The surface this antibody Fv covers combines a helix and the loop leading into it, tyrosines on nearby strands, and a histidine-bearing stretch near the C-terminus. It belongs to a DUF5678 domain-containing protein from the TACK group of archaea.

Target sequence: MAVTQDFNWITQRYPELQRKYPSRYIAVKNGKVVASGRDFGKVYDAAVRRVKKDFVTGYILSGEPFVLDTRLQHLHYTV

Starting heavy and light variable domains: VH: QVQLVQSGAEVKKPGASVKVSCKAFGYTFTSYFIHWVRQAPGQGLEWVGWILPYDGKTNYAQKFQGRVTMTRDTSISTAYMELSRLRSDDTAVYYCARQVPPFPFSFIWGQGTMVTVSS VL: DIQMTQSPSSVSASVGDRVTIACRASESISKFLNWYQQRPGKAPQLLIYAASNLQSGVPSRFSGSGSGTDFTLTINSLQPEDFATYYCQQYFSSPLTFGGGTKLEIK

Modelled complex:
Amino acid sequence: MAVTQDFNWITQRYPELQRKYPSRYIAVKNGKVVASGRDFGKVYDAAVRRVKKDFVTGYILSGEPFVLDTRLQHLHYTV
Amino acid sequence: QVQLVQSGAEVKKPGASVKVSCKAFGYTFTSYFIHWVRQAPGQGLEWVGWILPYDGKTNYAQKFQGRVTMTRDTSISTAYMELSRLRSDDTAVYYCARQVPPFPFSFIWGQGTMVTVSS
Amino acid sequence: DIQMTQSPSSVSASVGDRVTIACRASESISKFLNWYQQRPGKAPQLLIYAASNLQSGVPSRFSGSGSGTDFTLTINSLQPEDFATYYCQQYFSSPLTFGGGTKLEIK
């Protein structure tokens, strides 16, 4: 599924995303960040306006970048 | 089975501090946000904030900023909420809650800890 | 902050009745609304997430609907265990806020 691919994209690029979007929600569609911000609902609404549907949201931790870690997969959400 | 077990009831005087604990069972403690929510007697629910035990990062409701500190000890899978400069309107049951994936703010709850602030 | 208003504050009903509880947000929260059930002396338990999605293990007699500012929880064929207080909760923006509750009492 396209949603599953974007979920994996977030996981694979998490260190880059931590640098660009620390302590923020992001919305991703087709390997692109289409919205970001501190409030989940505002990020969701911006993503709906920009790409309508079929996007993944996730929360990006701050701090030192992490190598892939299955314990953190639960921080990524879809709605 | 996922479970959150909280410390026992506390009675405090105005101006004091209280520290409530929340011990986690049945899951990887570091991987999920822990939220704190309180409920004054006969009243509704009020969100206090969250901590991510993985790195200790926190987010507090503005109302509590400067008075609340959330911490954790990953070696015993336990989260803590400390509230300082207590006043009578801080009297409430304080709940810890774990997020339920896939949604950031849907919860499984601890049993609650009654904190009574009286002079 | 987003204010959540529930109505009615209480309702009396009989086993087998259909009960409807309303929740209104002070501004649009899209579909980012949860419903909780709280039995006396117990912690709240999640019933409905994202306005209309039934949490695993929740009986199908519970349903939710709405988006934007107006939301409804419906209990079809009320059972004895359903006598509790019900809360809505928004998660569109920080701080998270809850409705004032609706107490469902046996008639």
């Amino acid at each position: 599924m396209a949603v599953t691919q974007d979920f994996n994209w977030i996981t694979q690029r998490y260190p880059e995303l931590q640098r660009k979007y620390p302590s923020r929600y992001i919305a991703v569609k087709n390997g692109k960040v289409v919205a970001s911000g501190r409030d989940f609902g505002k990020v969701y609404d911006a993503a709906v306006r920009r790409v309508k549907k079929d996007f993944v949201t996730g929360y990006i931790l701050s701090g030192e970048p992490f190598v892939l870690d299955t314990r953190l997969q639960h921080l990524h959400y879809t709605v | 089975q996922v479970q959150l077990v909280q410390s026992g009831a506390e009675v405090k005087k105005p101006g004091a501090s209280v520290k409530v604990s929340c011990k986690a069972f049945g899951y990887t403690f570091t991987s999920y946000f822990i939220h704190w929510v309180r409920q004054a007697p006969g009243q509704g629910l009020e969100w206090v904030g969250w901590i991510l035990p993985y790195d200790g990062k926190t987010n507090y409701a503005q109302k509590f900023q400067g008075r609340v500190t959330m911490t954790r000890d990953t070696s015993i899978s336990t989260a803590y909420m400390e509230l300082s400069r207590l006043r009578s309107d801080d009297t409430a049951v304080y709940y810890c809650a774990r997020q339920v994936p896939p949604f950031p703010f849907s919860f499984i709850w601890g049993q609650g800890t009654m904190v009574t602030v009286s002079s | 902050d987003i204010q959540m208003t529930q109505s009615p504050s209480s309702v009396s009903a009989s086993v087998g009745d259909r009960v409807t509880i309303a929740c209104r947000a002070s501004e649009s929260i899209s579909k980012f609304l949860n419903w909780y059930q709280q039995r006396p002396g117990k912690a709240p338990q999640l019933l409905i997430y994202a306005a209309s999605n039934l949490q695993s293990g929740v009986p199908s007699r519970f349903s939710g609907s709405g988006s934007g500012t107006d939301f409804t929880l419906t209990i079809n064929s009320l059972q004895p265990e359903d006598f509790a207080t019900y809360y809505c909760q928004q998660y569109f923006s920080s701080p998270l806020t809850f409705g004032g509750g609706t107490k469902l009492e046996i008639k």

Every structure and outcome here is a computed prediction, and none has been checked by experiment. Numbering runs sequentially along each chain and follows no antibody scheme. Each round is compared with the reference, the best design so far, beginning with the starting Fv.

The first round makes the swap heavy Y32L in CDR-H1, and the variant ties with the reference in silico. The tyrosine rests against target H74 and hydrogen bonds to it, while leucine keeps only the packing. Heavy S31 also loses its bond to the backbone of target R71, and heavy P101 comes against target H74. Either those bonds add little or the new packing offsets them. The tyrosine stays.

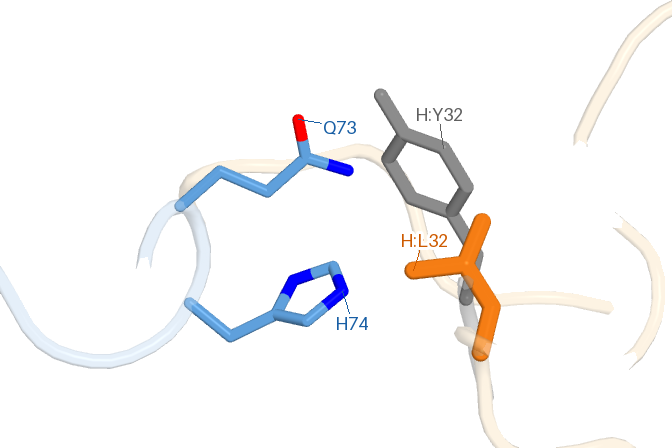
Heavy Y32L beside target Q73 and H74, with the old side chain in gray, the new one in orange and target residues in blue. Each close-up shows one of several predicted models, with close polar atoms joined by dashes; the text counts only contacts that most of the models share.

Light S93D, in CDR-L3, underperforms in silico and is dropped. The serine sits against target D39, just ahead of the helix. The variant cannot be placed reliably, so its contacts are unknown, though repulsion between neighboring carboxylates is a plausible cause.

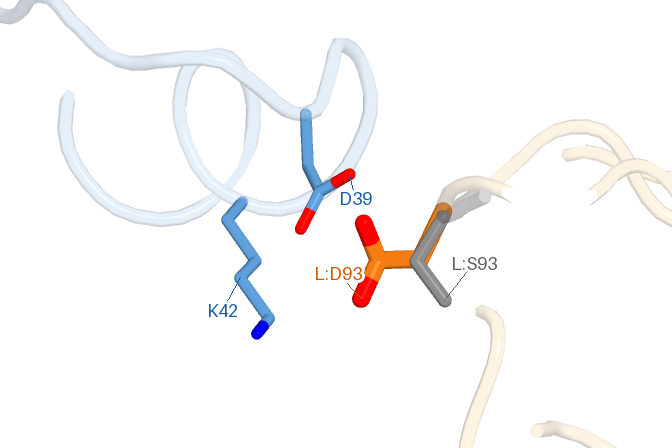
Light S93D laid onto the earlier design's pose, with target D39 and K42.

Pairing heavy F33W in CDR-H1 with light S93K gives a variant that underperforms, and neither swap is kept. In the reference, heavy F33 lies against target Y59 and light S93 against target D39, while the variant has no dependable pose. Lysine might be expected to suit an acidic neighbor, but its effect cannot be separated from that of the bulkier tryptophan. One reading that fits both swaps at light 93 is that the site prefers a small, neutral residue.

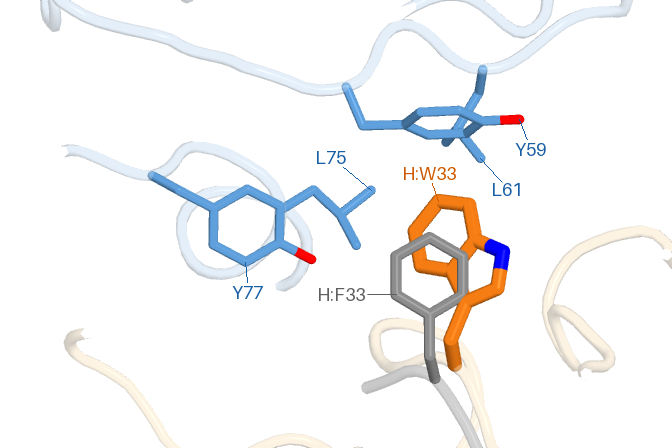
Heavy F33W overlaid on the earlier design's pose, among target Y59, L61, L75 and Y77.

With heavy S31T in CDR-H1, computed performance is essentially unchanged. Serine bonds to the backbone of target R71 and touches target H74, whereas threonine, with its extra methyl, leans on target L72. Heavy D55 also picks up a hydrogen bond to target S62. The exchange looks even, and the reference stands.

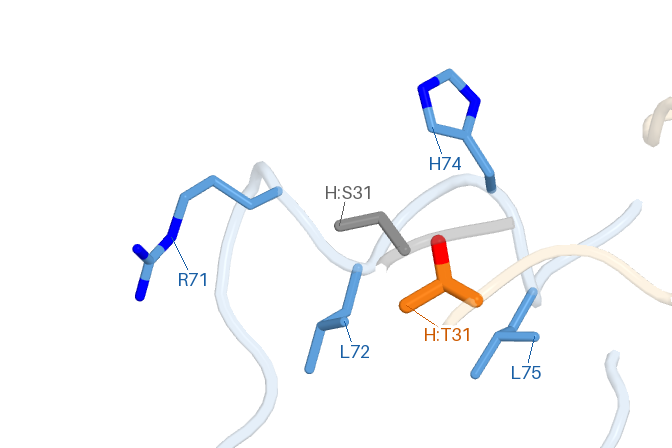
Heavy S31T with target R71, L72, H74 and L75.

Light F32V in CDR-L1 and light S94R in CDR-L3 together come out level with the reference. The phenylalanine covers target F40, G41 and Y44, while the smaller valine meets target G41 and D45. Arginine keeps the backbone hydrogen bond to target D39 and adds a salt bridge to it. The main-chain bond with target G41 passes from light F92 to light Y91, and packing is lost between light F92 and target G41 and between light S93 and target D39. The salt bridge may compensate for lost aromatic contact, but this round isolates neither swap. Both are set aside.

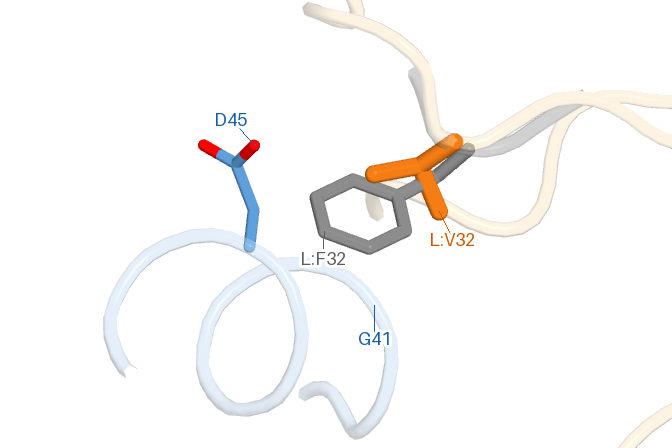
Light F32V near target G41 and D45, with the old binder laid onto the new pose.

Heavy P102M in CDR-H3, combined with light S94D, outperforms the reference in silico. The proline only grazes target Y77, and the longer, more flexible methionine brushes target Q73, H74 and H76. Light D94 retains the backbone bond to target D39, although it brings a like charge close, and heavy D55 gains a hydrogen bond to target S62. Methionine's reach is a tempting explanation, but its contacts are faint and neither swap can take the credit alone. Both enter the reference.

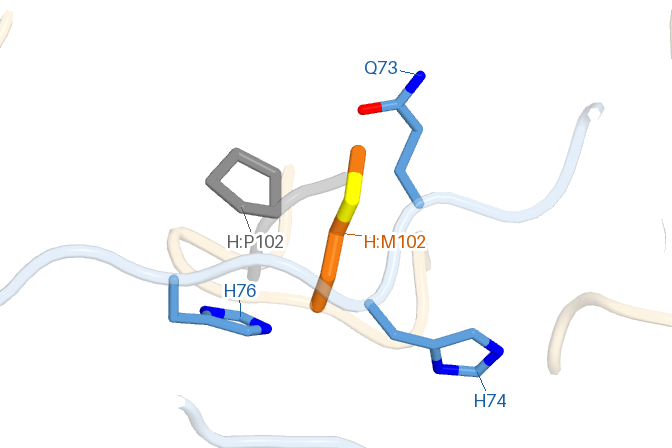
Heavy P102M beside target Q73, H74 and H76, with the old binder superposed on the new pose.

The next round joins heavy M102Q to light F92Q in CDR-L3, and it underperforms by a wide margin. In the reference, light F92 lies along target G41, K42 and D45 and shares a main-chain hydrogen bond with that glycine, while heavy M102 skims target Q73, H74 and H76. No trustworthy pose emerges for the variant. Replacing two hydrophobic side chains with amides probably costs packing, though the share of each is unknown. The reference keeps both residues.

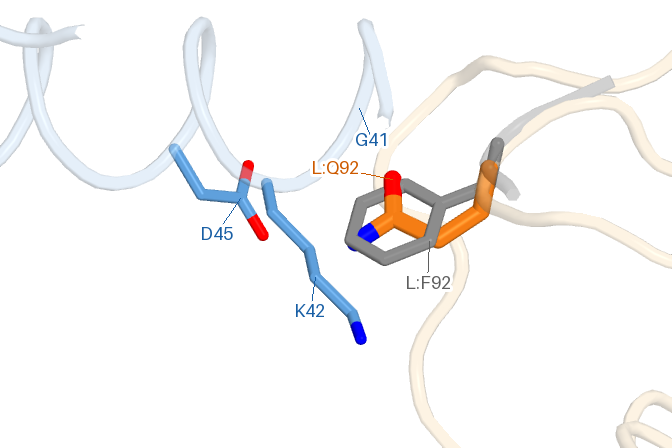
Light F92Q placed on the earlier design's pose, against target G41, K42 and D45.

Heavy Q99W, in CDR-H3, outperforms the reference and is carried forward. Glutamine has no consistent partner on the target, whereas tryptophan hydrogen bonds to target Y25. The pose shifts as well. Heavy Y32 now meets target L61, heavy Y54 moves from target L61 to S62 and G63, and heavy F33 and L52 leave target Y59. The large, rigid indole seems to hold a donor where the tyrosine can reach it, although the gain may also come from the wider rearrangement.

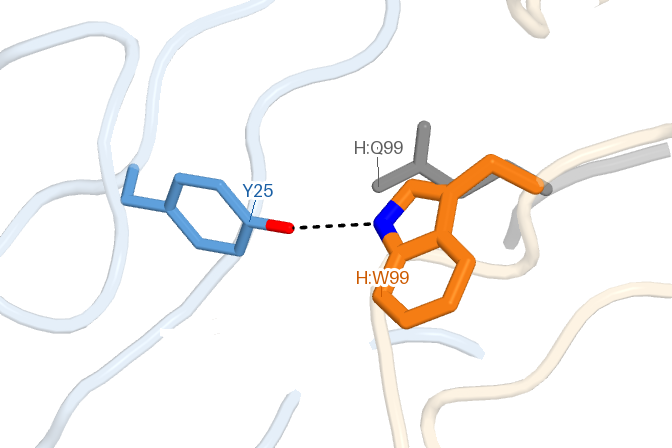
Heavy Q99W and target Y25, with the old binder laid onto the new pose.

The swap heavy F33Q outperforms in silico and gives the new reference. In the shifted pose the phenylalanine rests on target S23, and glutamine makes no lasting contact. The contacts do not explain the gain. Possibly a polar side chain is easier to accommodate here once the ring has left target Y59.

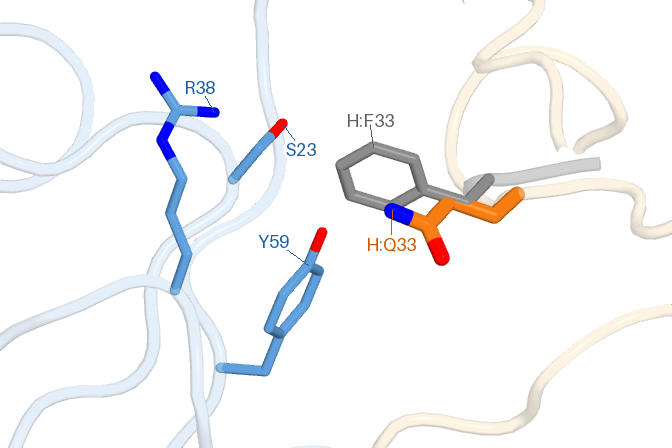
Heavy F33Q with target S23, R38 and Y59.

Restoring glutamine with heavy W99Q underperforms severely. The hydrogen bond to target Y25 disappears, glutamine finds no steady replacement, and the pose moves, bringing light D94 close to the like charge of target D39. This single swap supports the importance of tryptophan in a second background, perhaps as an anchor for the pose. Heavy W99 stays.

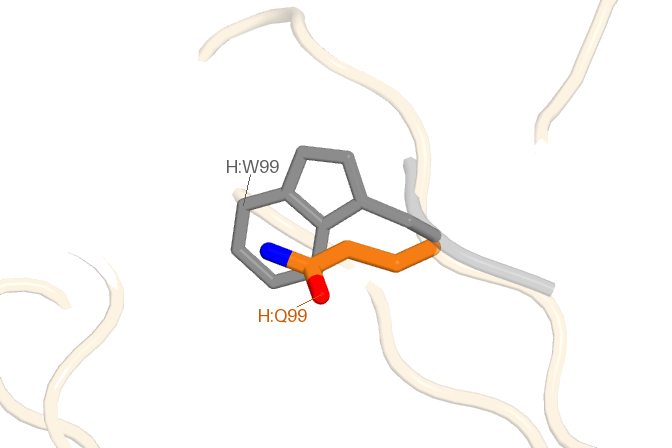
Heavy W99Q with the old binder laid onto the new pose and no target residue near enough to draw.

Next door in CDR-H3, heavy V100S underperforms the reference by a large amount and is discarded. Neither valine nor serine holds a contact with the target, so the interface offers no direct explanation. The branched, hydrophobic valine may support the loop shape that presents heavy W99 and P101.

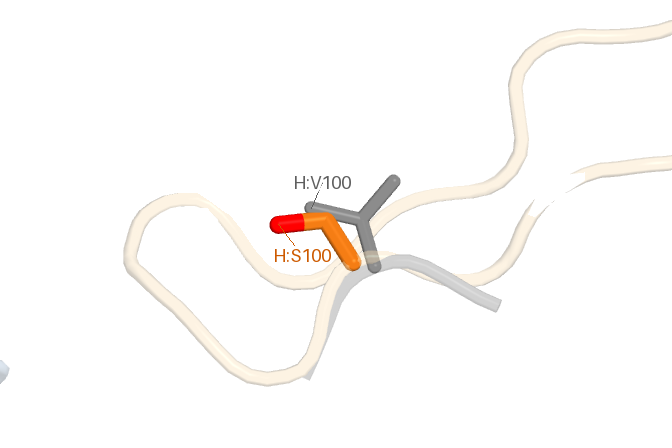
Heavy V100S, with no target residue close enough to be shown.

A variant carrying heavy S31V falls far short of the reference in silico. Both side chains touch target L61, but the pose shifts with valine. Since the similarly shaped threonine is tolerated in an earlier round, loss of the hydroxyl may matter more than branching, although that comparison involves a different pose. Serine is retained.

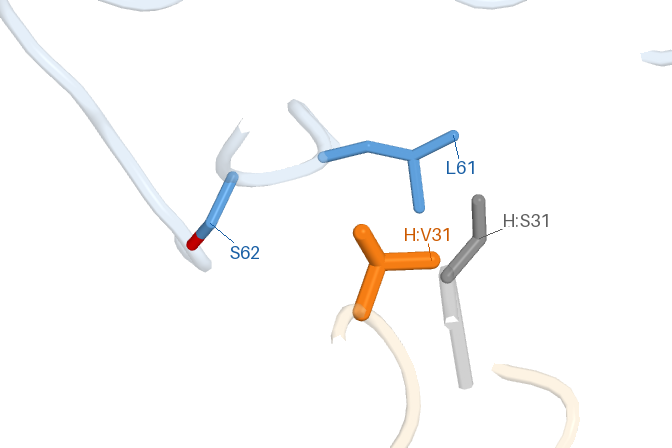
Heavy S31V beside target L61 and S62.

Light F32V, this time alone, underperforms. The ring spans target F40, G41 and Y44, while valine reaches only target F40, which suggests that this face of the helix needs a broad side chain. The earlier tie with this swap could reflect help from light S94R or the different background. The phenylalanine remains.

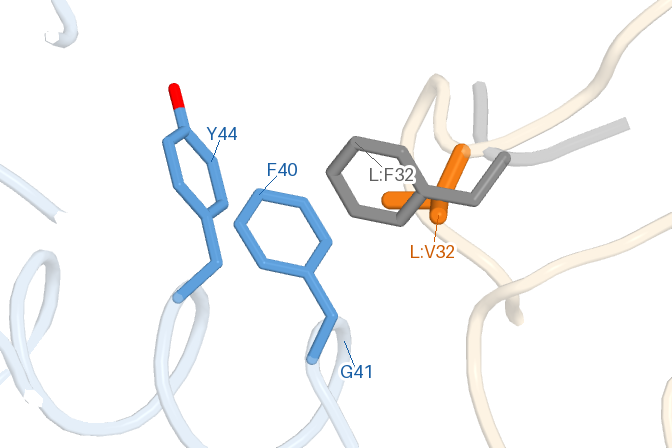
Light F32V against target F40, G41 and Y44.

Heavy Y54S in CDR-H2 and heavy F103L in CDR-H3 jointly perform about as well as the reference. Tyrosine's packing against target S62 and G63 gives way to a hydrogen bond from serine to target S62. Leucine settles against target H76, which the phenylalanine scarcely reaches. Both sites may be tolerant, or a gain and a loss may cancel. Neither swap is adopted.

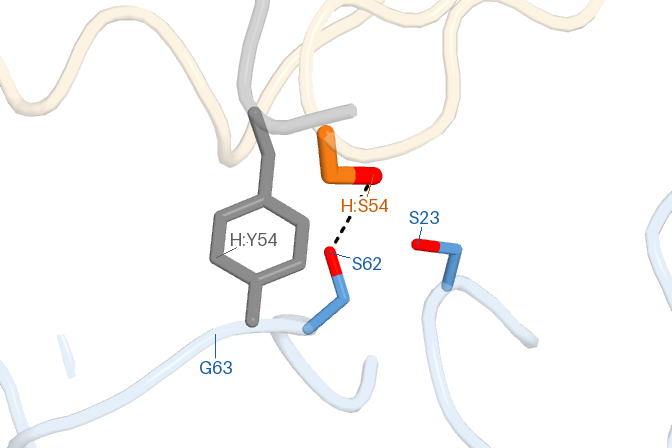
Heavy Y54S with target S23, S62 and G63.

With light S30Y in CDR-L1, the design underperforms sharply in silico, and the reference is unchanged. The serine makes only glancing contact with target Y44, and the variant's placement is too uncertain to interpret. There may be too little room for a ring at this edge of the helix.

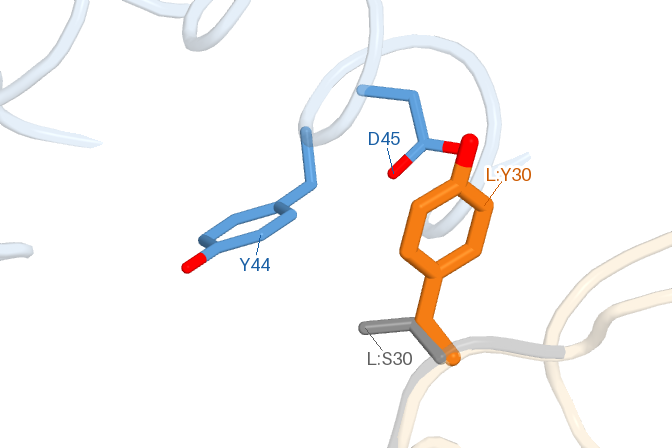
Light S30Y laid onto the earlier design's pose, near target Y44 and D45.

The best design overall carries heavy F33Q, Q99W and P102M with light S94D. It far outperforms the starting Fv in silico, and its interface is predicted with confidence.

Final sequences: VH: QVQLVQSGAEVKKPGASVKVSCKAFGYTFTSYQIHWVRQAPGQGLEWVGWILPYDGKTNYAQKFQGRVTMTRDTSISTAYMELSRLRSDDTAVYYCARWVPMFPFSFIWGQGTMVTVSS VL: DIQMTQSPSSVSASVGDRVTIACRASESISKFLNWYQQRPGKAPQLLIYAASNLQSGVPSRFSGSGSGTDFTLTINSLQPEDFATYYCQQYFSDPLTFGGGTKLEIK

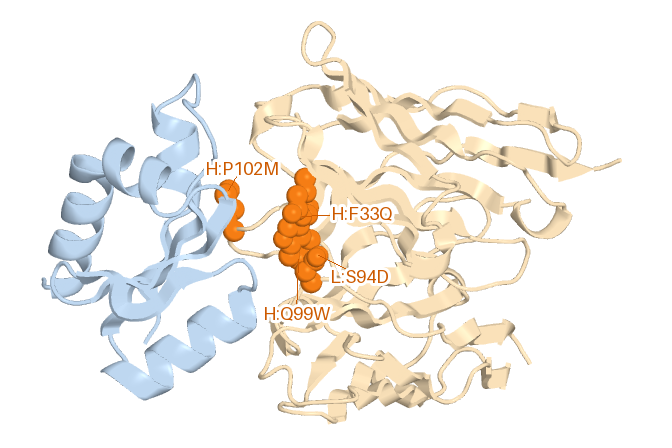
The whole final complex, with the target in pale blue, the binder in pale orange and side chains that differ from the start as orange spheres.

The predictions favor a binder that covers the target's helix with aromatic side chains. Light F32 spans target F40, G41 and Y44, light Y91 and heavy F105 meet target F40, and light F92 lies along target G41, K42 and D45. Of these, only light F32 is tested alone. Backbone hydrogen bonds from light F92 to target G41 and from light 94 to target D39 complete the patch. The latter persists with serine, arginine or aspartate, so no charge preference is established there.

On the target's strands, the clearest preference is for tryptophan at heavy 99, bonded to target Y25, followed by valine at heavy 100. Heavy P101 rests on target Y25 and Y59, heavy M102 reaches target Q73 and H74, and heavy S31, Y32 and Y54 cover the target loop from L61 to G63. In this pose, the predictions prefer glutamine to phenylalanine at heavy 33, and they favor small polar residues at heavy 31, light 30 and light 93. They argue against glutamine at heavy 99, serine at heavy 100, valine at heavy 31, a bulky ring at light 30, an acid at light 93, shrinking light F32 on its own, and making heavy 102 and light 92 polar together.